# Side-chain swaps in a minibinder against a PD-(D/E)XK nuclease

The target, a PD-(D/E)XK nuclease superfamily protein from Bacillota, or possibly one domain of it: MLKATVSQETEKVAQILHDIHNSEIPILQYNDENSLSCIVTLAYLSARDTYRVEREEKTGKGFADFTFHPMRKADLPFILELKKDETVDIAIKQMKEKEYFQKFIKEHENVLLVAICYDSKIKNHTCKIESVYFREV

The starting 90-residue minibinder: SEKELLEKEKADFQLSKNLRVVIEFEIYKINNQWILIVRINGKEYEKSLKDFGGSKEKFFKFLERAFLLGFRTKFGGDPKAKEELKKLLQ

Predicted complex (target, then binder):
């Protein structure tokens, strides 16, 4: 999961979440935001070896769903926003408008914005990842 | 402190009027040791990196299995998942 995320393999990220949700949790009728966030927590458990993971972290103009603070400066930070029955583009827009990346500007060249959306009608996950660079290129 | 909380989750189910099941997971880092604490209706179980011969890979695989069984208990009220979790933690 972590490798796929930092490599921006969006289809693989979505497939892993889909597999956990649909094949590892046989009772999928519980698809509220709490159950969806538990699936994200499960998918990223081993990331805690190299990242400090914060839930509902106050940053910028709001609270990010998940923030992944690398323990090593050379590793890539990322922010994850989870939506139900909305689009990945709305989640990306929210993360940009709320400026959740503000905590990473001083020590990193860029951050990944990771949007995960669950569509409860088709019971499927989608993922979009966008890199935000803090310096002009 | 010497003890850093890395993650916690709680599942609280009212399965019937007279039966409530509460499952809690906590992951700590203490002096570079990883500790999983699970409570099932107040009874505490502990696993550490030492229980896996220092293998982080085996520890995280065990942790994923424990959380999955906890999620099945939380969201499905599955008594088989609860018993499997107890066996896994022993």
């Amino acid at each position: 999961m972590l490798k796929a995320t930092v490599s921006q393999e969006t289809e693989k990220v979505a497939q892993i979440l889909h597999d956990i949700h649909n094949s590892e949790i046989p009772i999928l009728q519980y698809n509220d935001e709490n159950s969806l966030s538990c699936i994200v927590t499960l998918a990223y458990l081993s990331a805690r070896d190299t990242y400090r993971v914060e839930r509902e972290e106050k940053t910028g103009k709001g609270f990010a769903d998940f923030t992944f603070h690398p323990m090593r400066k050379a590793d890539l930070p990322f922010i994850l926003e989870l939506k139900k029955d909305e689009t990945v583009d709305i989640a990306i827009k929210q993360m940009k408008e709320k400026e959740y990346f503000q905590k990473f500007i001083k020590e990193h060249e860029n951050v990944l914005l990771v949007a995960i959306c669950y569509d409860s009608k088709i019971k499927n996950h989608t993922c979009k990842i966008e890199s935000v660079y803090f310096r002009e290129v | 402190s010497e003890k850093e909380l890395l993650e916690k989750e709680k599942a609280d189910f009212q399965l019937s009027k007279n039966l409530r099941v509460v499952i809690e997971f906590e992951i700590y880092k203490i002096n570079n040791q990883w500790i999983l604490i699970v409570r099932i209706n107040g009874k505490e179980y502990e696993k550490s990196l030492k229980d896996f011969g220092g293998s982080k890979e085996k520890f995280f695989k065990f942790l994923e299995r424990a959380f999955l069984l906890g999620f099945r208990t939380k969201f499905g009220g599955d008594p088989k998942a609860k018993e499997e979790l107890k066996k896994l933690l022993q």

The site is a largely helical surface. Target residues I25, C38, L42 and L45 form a greasy stretch, flanked by charged E24, R48 and D49. The binder covers it with a helix and neighboring strands.

Each step makes swaps in the best design so far, the incumbent. All structures and outcomes here are computed predictions, plausible but untested by experiment.

## Step 1: W34S/G76V

Problem: Should W34S/G76V be a priority to make?

Solution: No, predicted binding falls. Binder W34 rests against target R48 and D49, while G76 grazes target I27 and Y30. Serine gives up a broad ring and valine adds bulk, but the variant cannot be placed reliably, and either swap could be responsible.

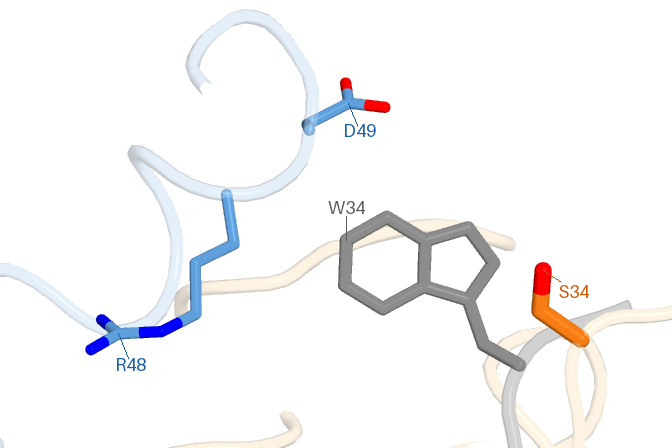
W34S overlaid on the earlier pose near target R48 and D49, with the old side chain gray, the new one orange and target residues blue. Only one of the repeated predictions is pictured each time, with dashes for its possible hydrogen bonds; the text follows the consensus of the predictions, so the two can differ.

## Step 2: E9S/K74N

Problem: Tighter or looser after E9S/K74N?

Solution: Looser, the model predicts. Binder E9 lightly touches target C38, T41 and R55, and binder K74 brushes target N34. Both swaps shorten a side chain and remove a charge. With the new pose uncertain, those faint contacts explain little.

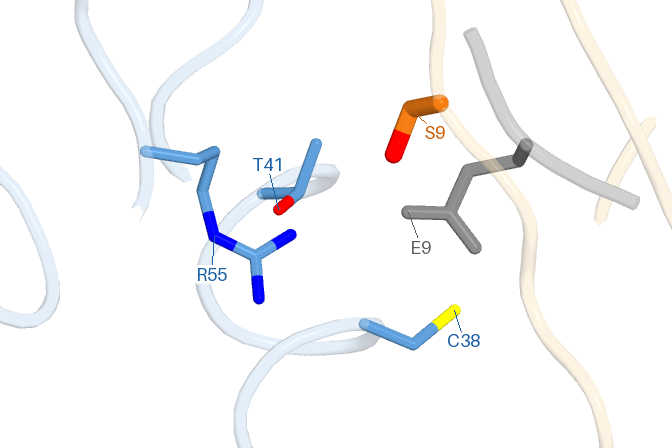
E9S beside target C38, T41 and R55.

## Step 3: E4D/F75Q

Problem: How does E4D/F75Q compare with the incumbent?

Solution: It is expected to bind worse. Binder E4 only skims target R52, whereas F75 lies against target Y30, S35 and C38. Trading that ring for polar glutamine is the likelier cost, though the swaps come together and yield no dependable pose.

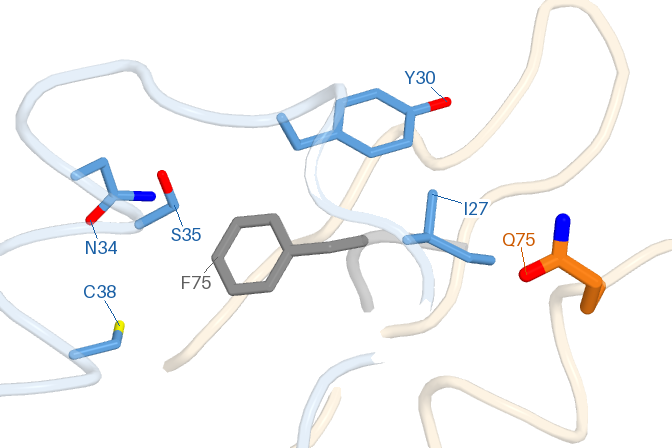
F75Q overlaid on the earlier pose, with target I27, Y30, N34, S35 and C38.

## Step 4: A11F

Problem: Which way does A11F move binding?

Solution: Upward in the prediction, making this the incumbent. Alanine on the binder's first strand has no steady target contact. Phenylalanine just reaches target C38, and binder F67 now packs there too, suggesting a snugger hydrophobic cluster around the cysteine.

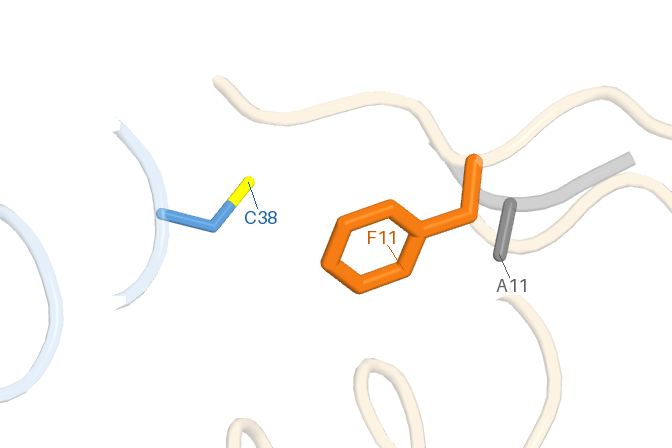
A11F beside target C38.

## Step 5: L63Y

Problem: Is L63Y worth synthesizing for tighter binding?

Solution: No, it is predicted to bind worse. Both side chains meet target L45, but the neighbors shift. Binder F60 loses target L45 and gains R48, while binder K56 stops packing against D49. The larger ring may disturb the helix's fit, despite a new contact between binder L6 and target M71.

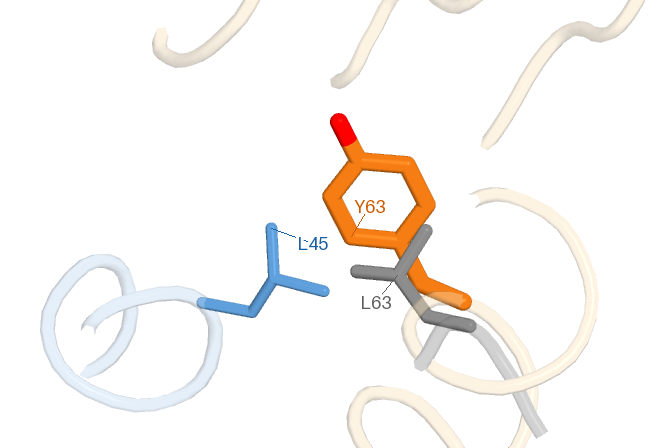
L63Y beside target L45.

## Step 6: R72E

Problem: Does R72E deserve priority?

Solution: No, computed binding falls sharply. Binder R72 donates a hydrogen bond to the backbone of target E24. Glutamate cannot do that, and it may also repel the acidic E24 side chain, although there is no trustworthy pose to confirm this.

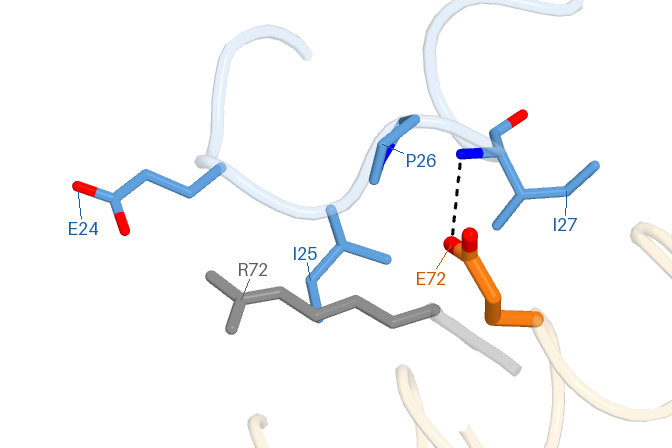
R72E with target E24, I25, P26 and I27.

## Step 7: E4Q/E64M

Problem: Does E4Q/E64M tighten or loosen binding?

Solution: It loosens predicted binding. Binder E4 has no stable target partner, while E64 lies against target L42 and L45. Methionine looks a natural match for those leucines, yet the variant's placement is uncertain and the contacts leave the loss unexplained.

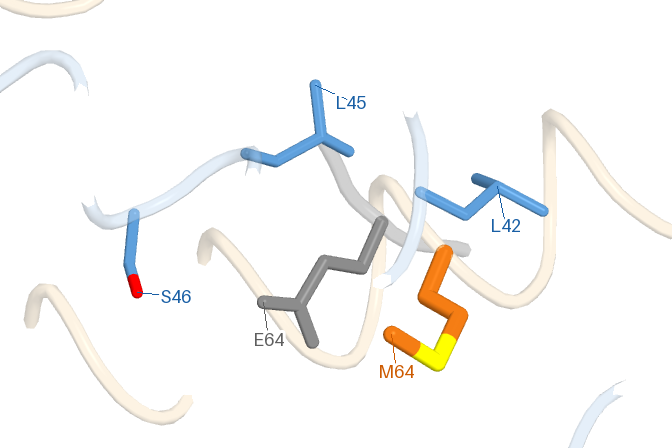
E64M with target L42, L45 and S46.

## Step 8: W34Y/G76A

Problem: How does W34Y/G76A fare against the incumbent?

Solution: Its modelled binding is far worse. Tyrosine offers a smaller ring where binder W34 meets target R48 and D49. Alanine adds a methyl at binder G76, which has no steady target contact here. No reliable pose emerges, so the cause stays open.

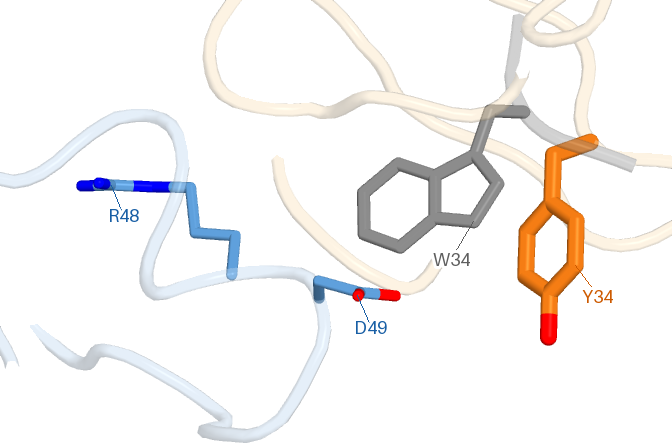
W34Y overlaid on the earlier pose, with target R48 and D49.

## Step 9: F67Y

Problem: In which direction does F67Y shift binding?

Solution: Upward by the model's estimate, and the swap is kept. Either ring on the binder's helix contacts target C38, T41, L42 and L45. A hydroxyl might suit the polar edge near T41, but the unchanged contacts do not explain the gain.

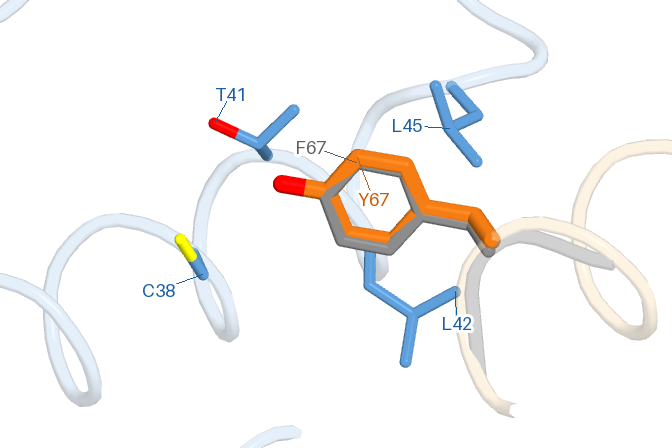
F67Y with target C38, T41, L42 and L45.

## Step 10: K29R/F71M

Problem: Is K29R/F71M worth making for a tighter grip?

Solution: Yes, predicted binding is far better, and both swaps carry forward. Binder R29 reaches target M71, where lysine had no steady contact. At the binder's own position 71, methionine keeps target I25 and C38 while exchanging L28 and S35 for I39 and L42. Its flexible chain may fit this greasy surface better, but neither swap can be credited alone.

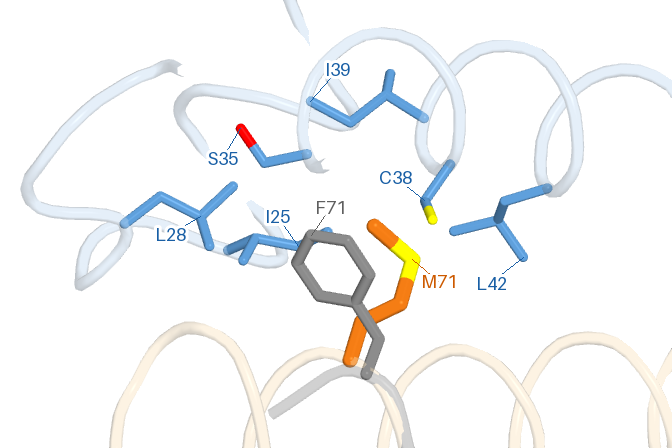
F71M with target I25, L28, S35, C38, I39 and L42.

## Step 11: E64I/Y67L

Problem: Should E64I/Y67L move up the synthesis queue?

Solution: No, expected binding drops steeply. Binder E64 and Y67 both cover target L42 and L45, and the ring also spans C38 and T41. Leucine may be too small to replace it, but isoleucine could contribute too, and the model settles on no clear pose.

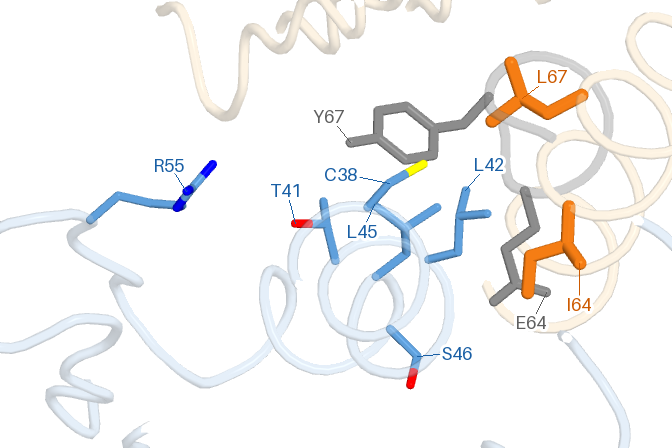
E64I/Y67L with target C38, T41, L42, L45, S46 and R55.

## Step 12: E7R/R29M

Problem: Tighter or looser with E7R/R29M?

Solution: Much looser, as computed. Binder R7 still packs against target R48 and hydrogen bonds to its backbone, but like charges replace a salt bridge. Binder M29 loses target M71, and the bridge from binder E9 to target R55 disappears. Repulsion and lost contacts plausibly share the blame.

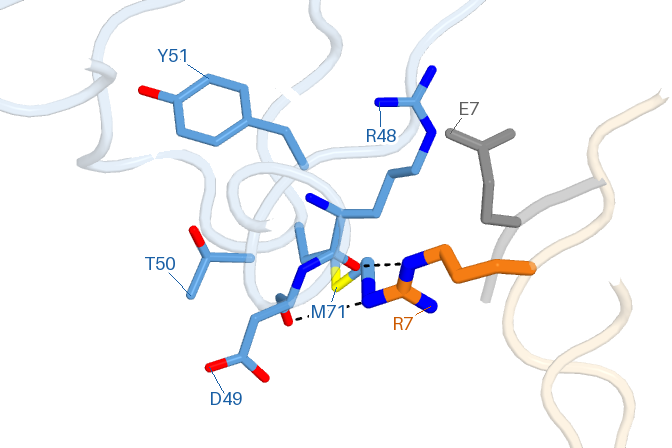
E7R, with the old binder overlaid on the new pose, near target R48, D49, T50, Y51 and M71.

## Step 13: F11N

Problem: After F11N, how does the binder compare with the incumbent?

Solution: It is predicted to bind far worse. Binder F11 by now packs against target C38, and small, polar asparagine makes no lasting contact. Together with the alanine comparison, this suggests the position needs hydrophobic reach.

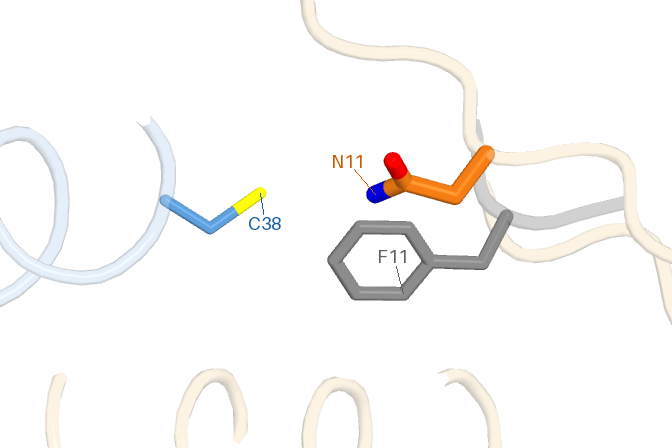
F11N beside target C38.

## Step 14: E4F/G76W

Problem: Which way does binding go with E4F/G76W?

Solution: Downward, in the model. Binder position 4 makes no steady contact either way. W76 gains packing against target I25, P26 and I27, but binder R72 loses its hydrogen bond and salt bridge to target E24, and binder R29 leaves target M71. The added bulk may displace more useful interactions.

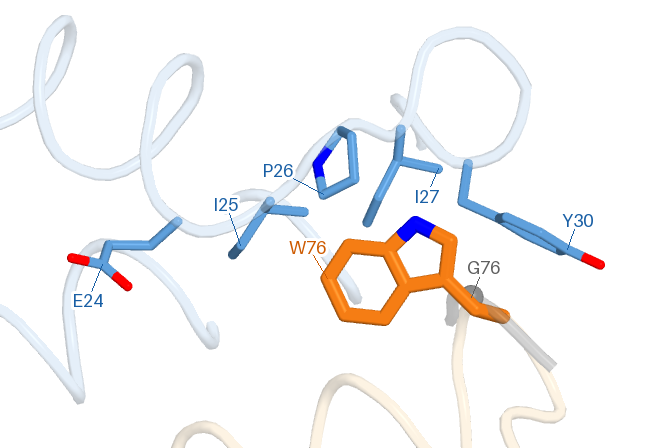
G76W with target E24, I25, P26, I27 and Y30.

## Step 15: L63A

Problem: Is L63A worth synthesizing to improve binding?

Solution: Probably not; predicted binding is about the same, so the incumbent stays. Alanine only grazes target L45, binder Y67 loses that leucine, and binder R72 loses its salt bridge to target E24. In possible compensation, binder I27 meets L45 and binder L6 gains a backbone hydrogen bond to target R48.

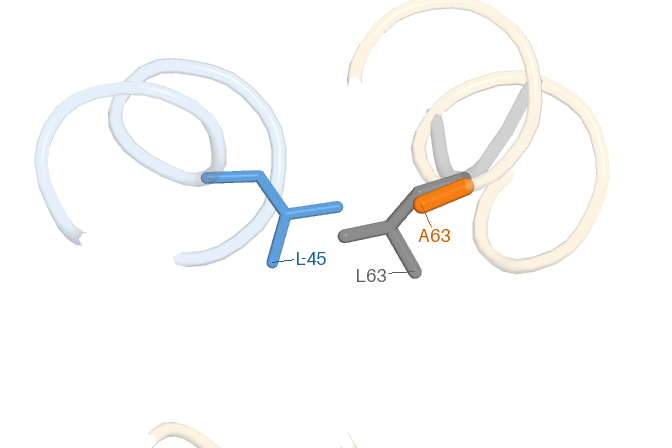
L63A beside target L45.

## Step 16: E7F/W34L

Problem: Should E7F/W34L be prioritized?

Solution: Yes, predicted binding rises, and both swaps are kept. Binder F7 gives up the salt bridge to target R48 but packs across T41, L45 and R48. The smaller L34 only brushes target D49, while binder R29 leaves target M71 to form a salt bridge with D49. Broader packing and room for arginine could both help, though their effects are not separated.

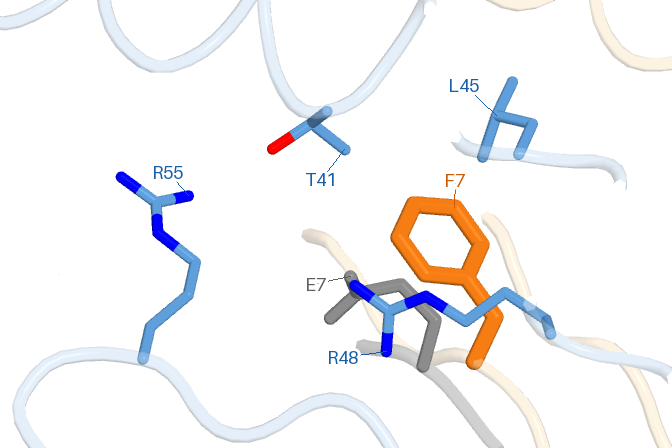
E7F with target T41, L45, R48 and R55.

## The resulting design

The best design in the series carries E7F/A11F/K29R/W34L/F67Y/F71M. Its predicted binding is far better than the start's, and its interface is modelled with confidence.

Its sequence: SEKELLFKEKFDFQLSKNLRVVIEFEIYRINNQLILIVRINGKEYEKSLKDFGGSKEKFFKFLERAYLLGMRTKFGGDPKAKEELKKLLQ

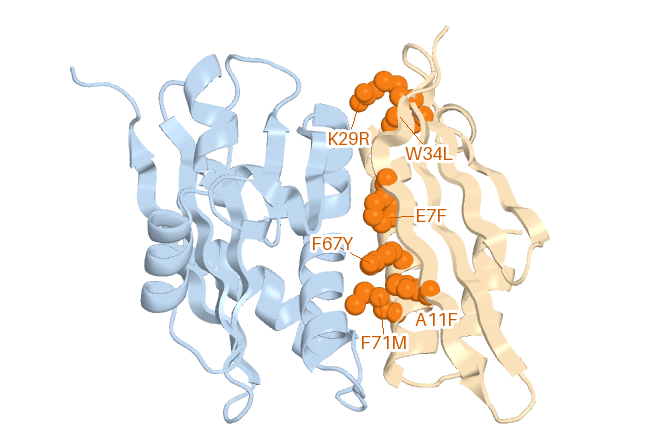
The final complex, with the target pale blue, the binder pale orange and side chains that differ from the start as orange spheres.

## What this target wants

The predictions favor hydrophobic cover from target I25 across C38, L42 and L45. The binder's helix supplies aromatic F60, Y67 and F75, aliphatic L68, flexible M71 and the stem of E64. Its first strand adds rings at 7 and 11. The support is cleanest for F11 and Y67, each tested alone.

At the edges, the model favors positive side chains facing target acids: binder R29 and K56 pair with D49. Binder R72 is also worth keeping, although its earlier bond to target E24 is not among the final contacts.

The predictions argue against glutamate at binder position 72, small side chains at 11, and tyrosine at 63, where alanine is tolerated. More tentatively, since the evidence comes from paired swaps, they discourage arginine at 7, giving up the rings at 67 or 75, and enlarging G76.